Client: Which surface of the target does this nanobody cover?

Consultant: It covers a patch of helices and loop on a UPF0033 domain-containing protein from Bacillota, where proline, methionine, valine and phenylalanine lie among polar and charged residues. Every structure and binding effect discussed here is computed, not measured in a laboratory.

Client: Here is the target: MVDARGFSCPMPVVMTKKEIEKTKAAQLEVMVDNKVSVENITRFAQNIGYSVEVVKEGEDFKLKLKK

And the starting nanobody: QVQLVESGGGMVQPGGSLRLSCAASGFTFSDSADSWVRRAPGKGPEWVSTIFDGTDFTSYAESVEGRFTISRDNAKNTLYLQMNSLKPEDTALYYCAKYYLLSDRSFEVYWGQGTQVTVSS

Co-folded model of the target and the binder:
């Protein structure tokens, strides 16, 4: 799981990308706290072959990435 | 020592175009992202666009999507921002920034001095 809450663009995508490259995981969860990060991670993940489910958790968002 | 130098700013009329450049030197880190960030008069920094290292992925703020294009020439170590259909609200000091992830939750960022873009009739 990548916890990118408290970070603004472009860092949530950078952190997600690094975790994917390190683990090669088929499934990954990412926490963010703003809609711009939700959009950017979603577009990035889809670009490299993941589907994305977004779950709102209070004021935060959990993104579930799955290949 | 990482140095970033922006250029290509100037004054243009609404609807015009400009291409900004950011020449980087001393760059040795992997796992980076390159961004353009702008600061309008009296406002805080506004993220404009990012290109991510090791991929073709680019992202844009909603306010510039479809009008601006970020690109990078790795052989010249230069970042570009093609700005088309410029509007008065695009008036700002434009900075390039290079972000490096140091650990799971820490990063380093390097900034240039900025280049002024002024859009007015």

Numbering runs sequentially along each chain, without an antibody scheme. Could Y99W give the binder a tighter hold?

Consultant: No, the predicted hold stays similar. In CDR3, either ring rests against the target's Pro10 and Met11. Binder Leu101 also reaches that methionine in the variant, with no evident benefit, so Tyr99 stays.

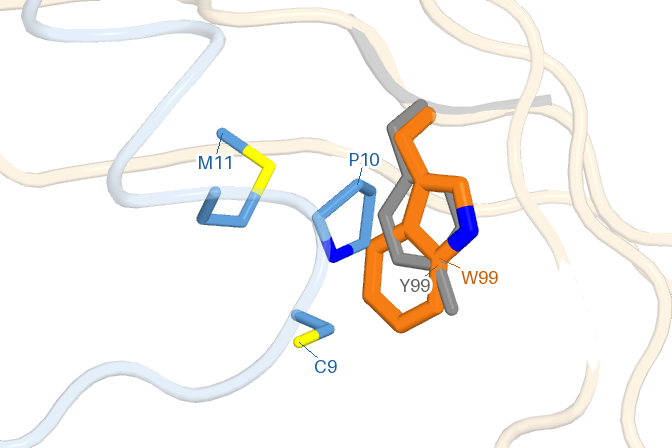
Y99W beside target Cys9, Pro10 and Met11, with the old side chain gray, the new one orange and the target's residues blue. In every panel, a dashed line is a polar contact in that particular model; a bond that most other predictions lack is treated as absent in the text.

Client: Where does D104K+F107Y land relative to the start?

Consultant: Above it, in the predictions, making this the working design. In CDR3, Tyr107 keeps phenylalanine's contacts with target Phe7 and Met11. Asp104 only grazes target Met15, while its replacement lysine sits near target Lys22, where repulsion is expected. These contacts don't explain the gain, and neither mutation can be credited alone.

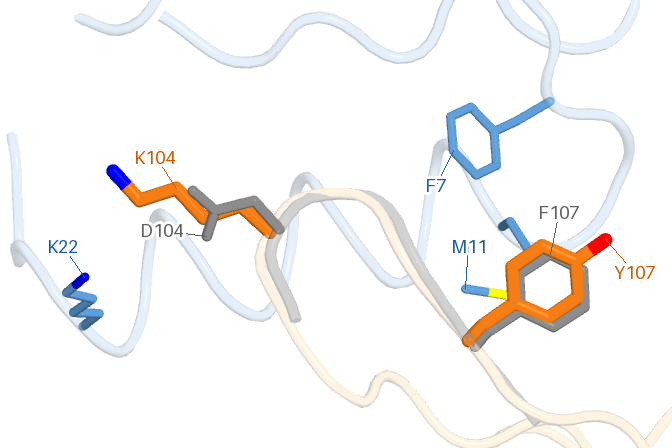
D104K+F107Y with target Phe7, Met11 and Lys22.

Client: Your verdict on F57H: tighter, looser or the same?

Consultant: Much looser, as modelled. Phe57 in CDR2 lies against target Arg43 and Phe44, whereas histidine keeps only Phe44. The smaller, more polar ring probably covers this patch less well.

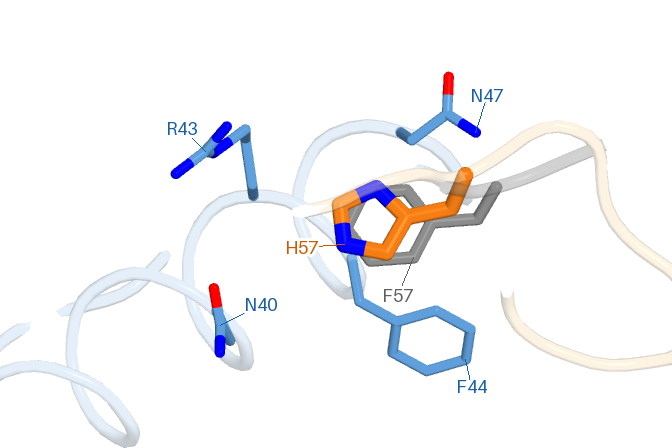
F57H with target Arg43, Phe44 and Asn47.

Client: Would you expect T55Y+S59H to help engagement?

Consultant: No, it is predicted to hinder it greatly. In CDR2, Tyr55 keeps threonine's contact with target Lys17 and adds Phe44 and Ile48. Binder His59 hydrogen-bonds to target Asn40, which serine hardly reaches, and touches Arg43. The added contacts leave the loss unexplained, and either mutation could be responsible.

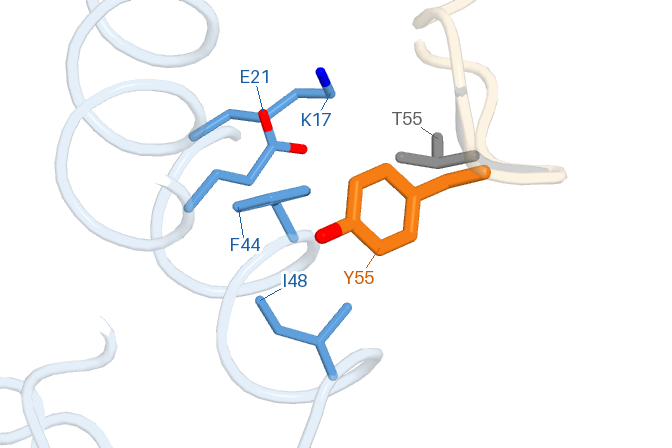
T55Y with target Lys17, Phe44 and Ile48.

Client: Would K104W raise or lower binding?

Consultant: Lower it, the predictions suggest. Tryptophan removes the like-charge pairing with target Lys22 but only skims Asp3 and Met15. Binder Arg105 also loses a salt bridge to target Asp3, which may contribute. Lys104 stays.

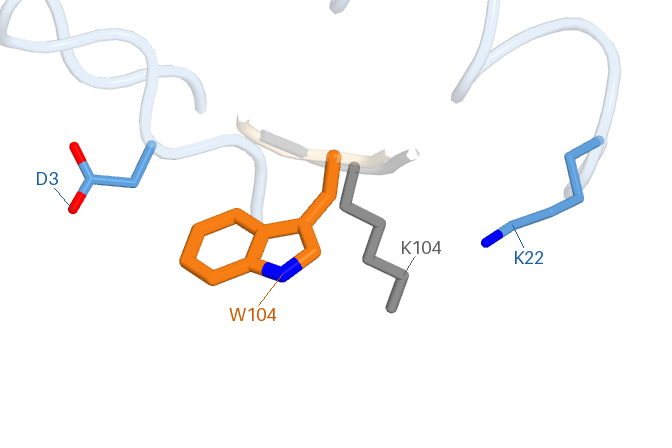
K104W with target Asp3 and Lys22.

Client: Could F57S tighten the hold?

Consultant: No, the computed hold is far looser. Serine makes no lasting contact with the target, and is presumably too short to replace the ring against its Arg43 and Phe44.

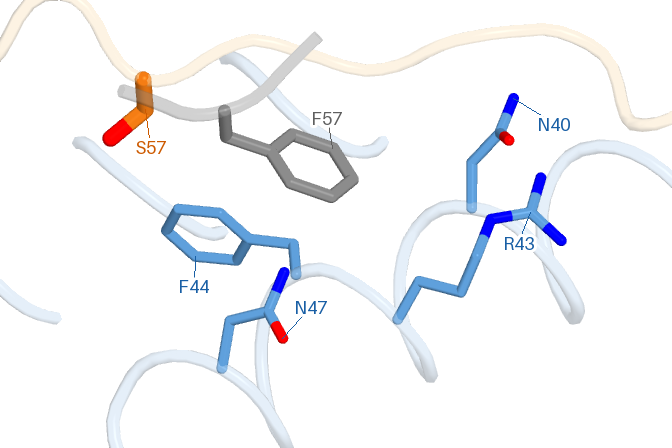
F57S with target Arg43, Phe44 and Asn47.

Client: Where does D53P land against the working design?

Consultant: Above it in predicted binding, so it is carried forward. This CDR2 position keeps its backbone hydrogen bond to target Lys17. Binder Asp31 loses both a salt bridge with target Lys18 and an unfavorable approach to Glu21. Proline may stiffen the loop in a useful shape, though the contacts don't establish that.

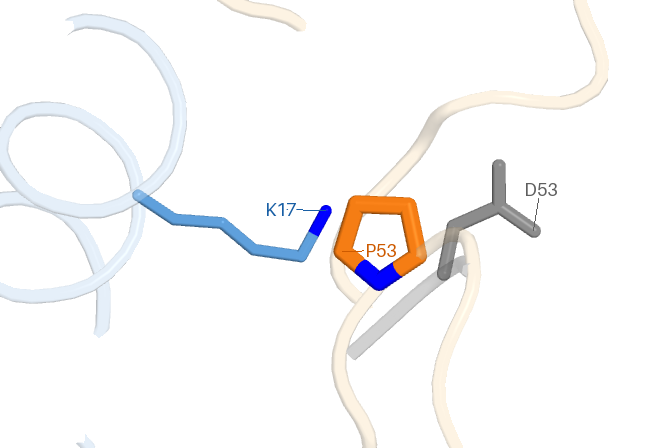
D53P with target Lys17.

Client: Is F57N tighter, looser or the same?

Consultant: Far looser, by prediction. Binder Phe57 now touches target Arg43, Phe44 and Asn47, and asparagine retains only Phe44. Binder Thr55 also leaves target Lys17. A small amide seems a poor substitute for a broad hydrophobic ring.

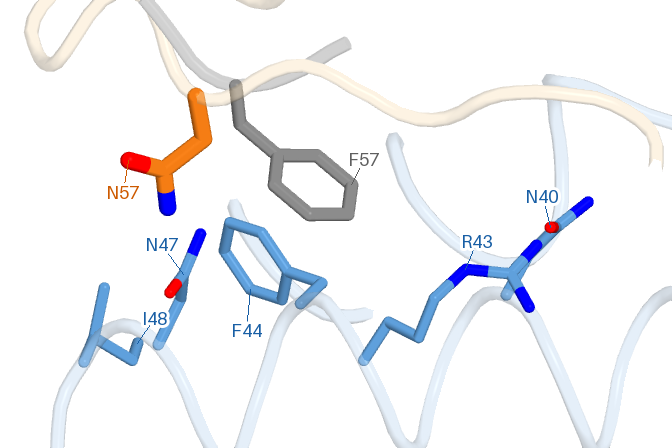
F57N with target Arg43, Phe44 and Asn47.

Client: Should S35N+L101H help the binder engage?

Consultant: No, it is expected to hinder engagement severely. In the working design, Ser35 in CDR1 grazes target Pro10, and Leu101 in CDR3 nestles against target Val14, Met15 and Lys18. The variant can't be placed reliably, so its contacts are unknown. Polar histidine may suit that largely greasy patch poorly, but this round doesn't separate the mutations.

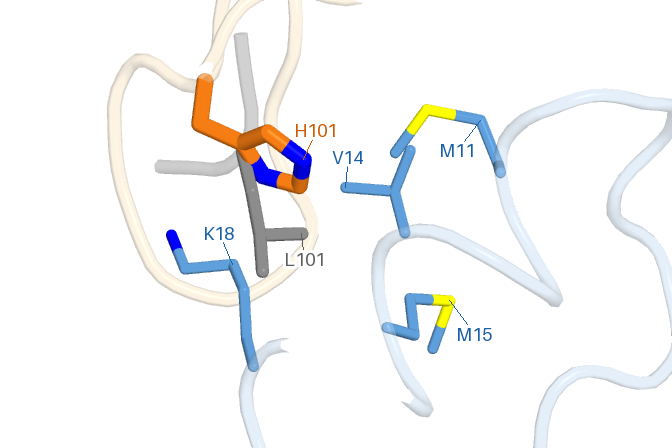
L101H with target Val14, Met15 and Lys18.

Client: Is S59Q likely to raise or lower binding?

Consultant: Raise it, as computed, and it joins the working design. Where serine scarcely reaches target Asn40, the longer glutamine lies against it and hydrogen-bonds to its backbone. That plausibly outweighs the contacts lost between binder Thr55 and target Lys17, and between binder Phe57 and target Arg43.

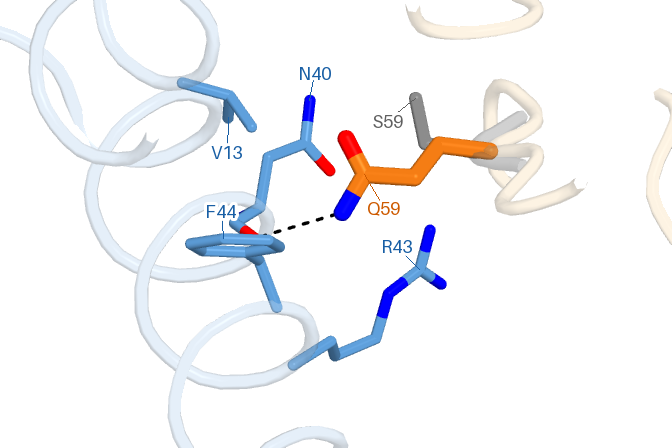
S59Q with target Val13, Asn40, Arg43 and Phe44.

Client: On this background, could Y99W give a tighter hold?

Consultant: No, the modelled hold is looser. Both rings still meet target Pro10 and Met11, so the contacts don't say why. Apparently a mutation that is neutral in one design can be costly in another.

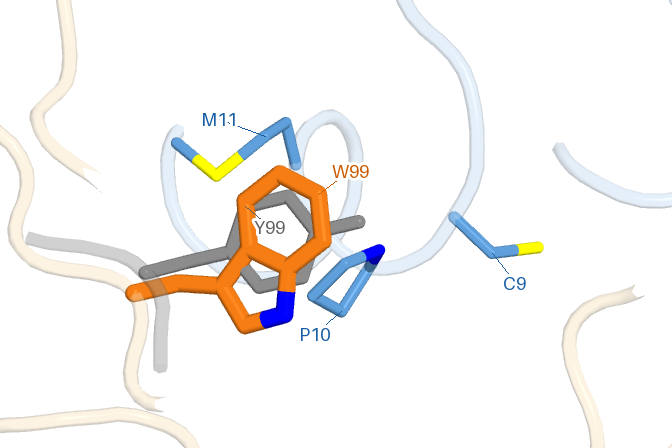
Y99W with target Cys9, Pro10 and Met11.

Client: Where does F52I+L101F land?

Consultant: Far below the working design, by prediction. In CDR2, Phe52 covers target Pro10, Val13 and Val14, while isoleucine meets Val13 and Lys17. Binder Phe101 keeps leucine's partners and adds target Met11, and further contacts appear elsewhere. Losing the ring over the target's proline may hurt, but so might the added bulk in CDR3.

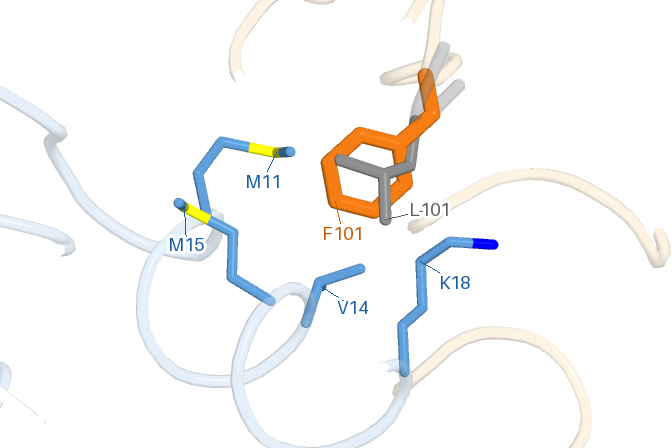
L101F with target Met11, Val14, Met15 and Lys18.

Client: What is your verdict on F57Q+Y107V?

Consultant: Looser predicted binding. Binder Gln57 keeps target Phe44 but loses Asn47, while binder Val107 still reaches target Phe7 and Met11. Binder Arg105 gains a salt bridge to target Asp3, apparently too little to offset giving up the rings, although their separate costs are unknown.

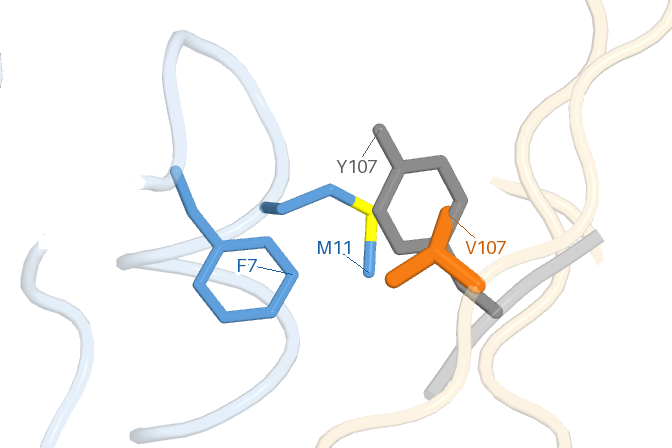
Y107V with target Phe7 and Met11.

Client: Would you expect Y99D to help?

Consultant: No, it is predicted to be a major hindrance. Tyrosine lies on target Pro10 and Met11, whereas the aspartate variant has no dependable bound arrangement. Burying a negative charge against those nonpolar residues is probably costly.

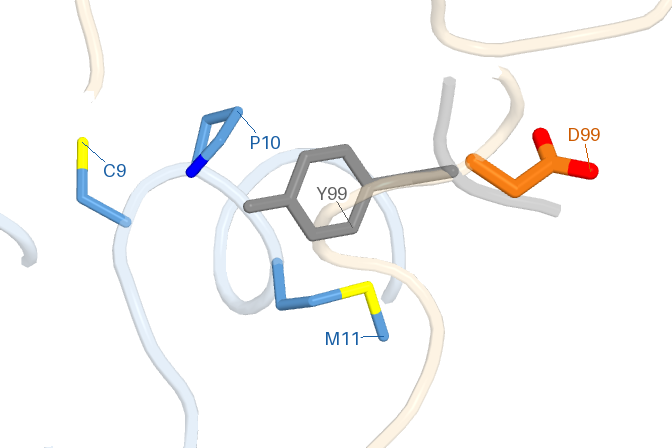
Y99D with target Cys9, Pro10 and Met11.

Client: Would Y99R raise or lower binding?

Consultant: Lower it sharply, as modelled. Again the binder's placement is uncertain, so there are no new contacts to trust. With both charges faring badly, target Pro10 and Met11 appear to prefer an uncharged partner.

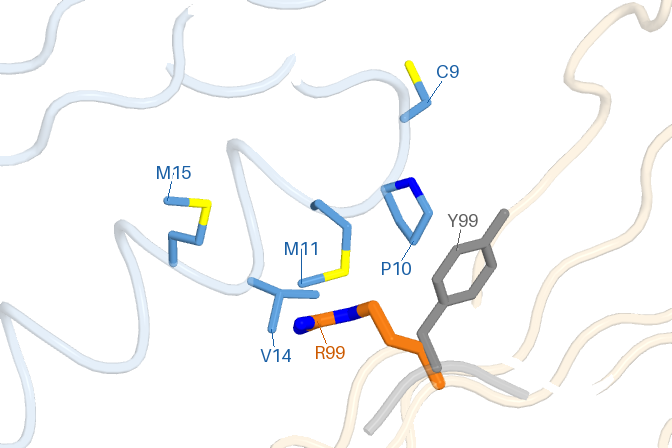
Y99R, laid onto the earlier design's pose, with target Cys9, Pro10 and Met11.

Client: Could F52Y give a tighter hold?

Consultant: Yes, a tighter hold is predicted, and the working design takes it on. Tyrosine covers target Pro10, Val13 and Val14 just as phenylalanine does. The ring is preserved, but the contacts don't reveal what the hydroxyl adds.

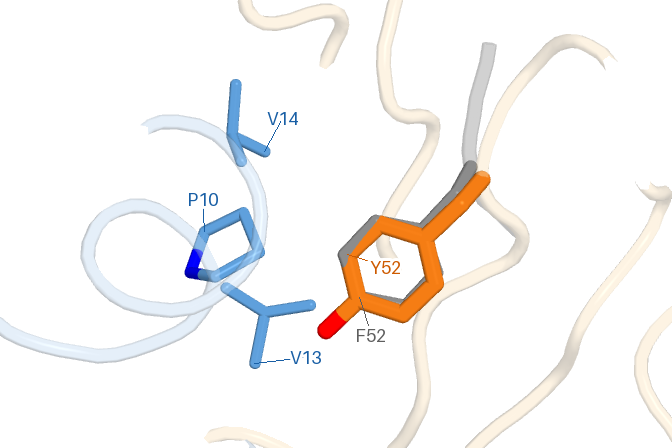
F52Y with target Pro10, Val13 and Val14.

Client: Where does Y52M+Y99L land?

Consultant: Far below the working design in computed binding. Binder Met52 touches target Val13, Val14 and Lys17, and binder Leu99 keeps only target Met11, so both let go of Pro10. Binder Leu101 also loses target Val14, though other contacts form. Aromatic rings stack well on proline, which may explain the drop, without singling out either mutation.

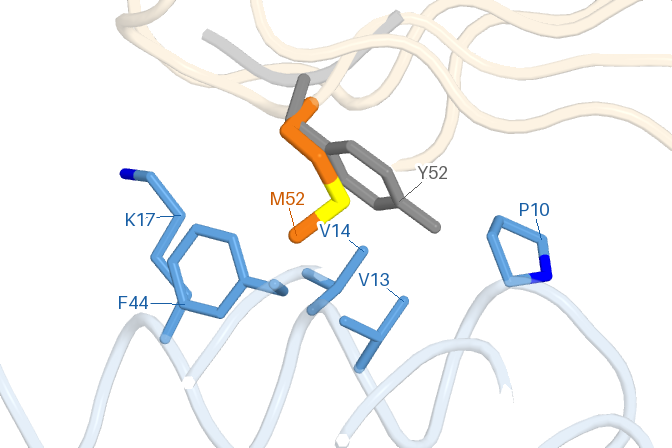
Y52M with target Pro10, Val13, Val14 and Lys17.

Client: Tighter, looser or the same for Y99F?

Consultant: About the same, in the predictions. Phenylalanine preserves the contacts with target Pro10 and Met11, suggesting that the ring matters here more than the hydroxyl. The working design keeps Tyr99.

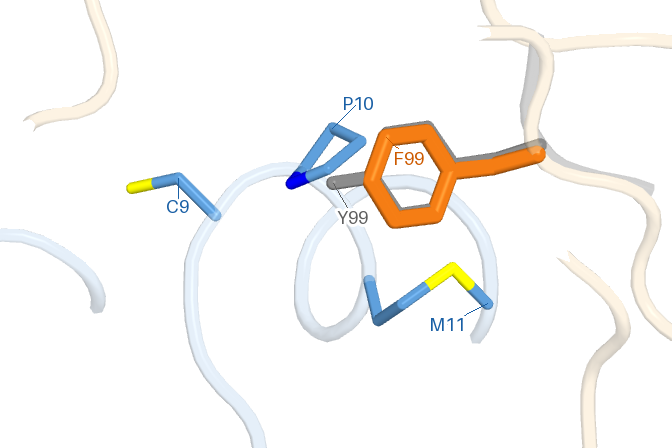
Y99F with target Cys9, Pro10 and Met11.

Client: Would S35I+Y99F help engagement?

Consultant: No, it is expected to hinder it. Binder Phe99 keeps tyrosine's contacts. Binder Ile35 presses on target Pro10, which serine only brushes, and binder Ala33 joins it, while binder Tyr52 loses that proline and Leu101 loses target Met15. Since Y99F alone is about neutral, S35I is the likelier cause, perhaps through crowding.

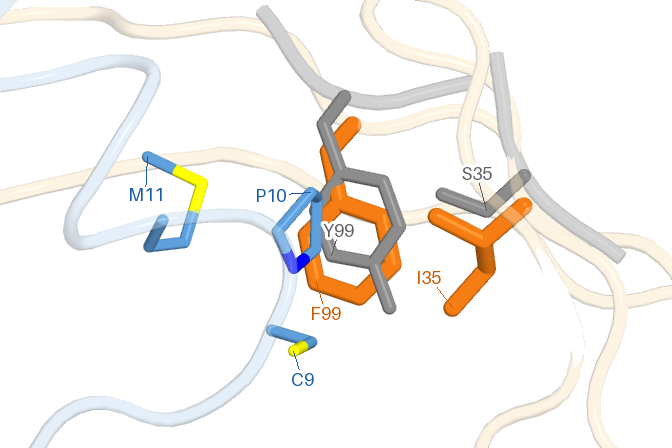
S35I+Y99F with target Cys9, Pro10 and Met11.

Client: Which design ranks best overall?

Consultant: The one carrying F52Y+D53P+S59Q+D104K+F107Y. It has a confidently modelled interface and is predicted to bind far better than the start.

Its sequence is: QVQLVESGGGMVQPGGSLRLSCAASGFTFSDSADSWVRRAPGKGPEWVSTIYPGTDFTQYAESVEGRFTISRDNAKNTLYLQMNSLKPEDTALYYCAKYYLLSKRSYEVYWGQGTQVTVSS

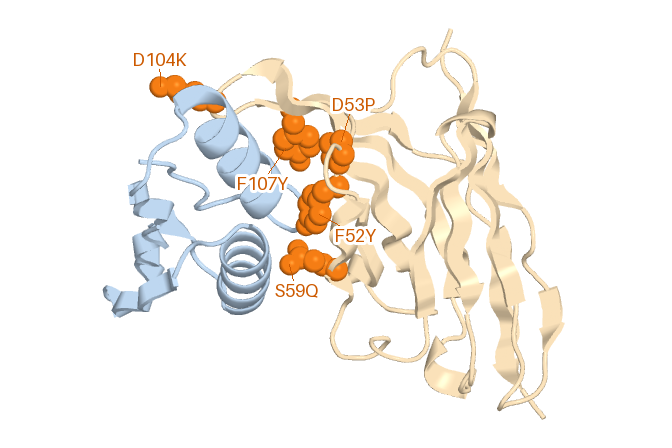
The whole final complex, with the target pale blue, the binder pale orange and the side chains that differ from the start as orange spheres.

Client: What does this target want from a binder?

Consultant: The predictions favor aromatic rings around the target's Pro10: tyrosine at binder position 52, also covering target Val13 and Val14, and tyrosine or phenylalanine at 99, also meeting target Met11. They favor binder Phe57 against target Phe44, Gln59 reaching the backbone of target Asn40, and proline at binder position 53.

The best design also sets Leu101 against the target's Met11, Val14, Met15 and Lys18, and Tyr107 against its Phe7 and Met11, though neither position is varied alone and Tyr107 arrives together with Lys104. Binder Arg105 hydrogen-bonds to the backbone of target Asp3 and Arg5, and binder Glu65 pairs with target Arg43.

On the binder, the predictions disfavor charge at 99, smaller polar residues at 57, and tryptophan at 104 or, depending on background, at 99. Bulk at 35 is suspect too. They favor preserving the existing ring contacts over simply adding more contacts, since several variants touch new parts of the target and still rank lower.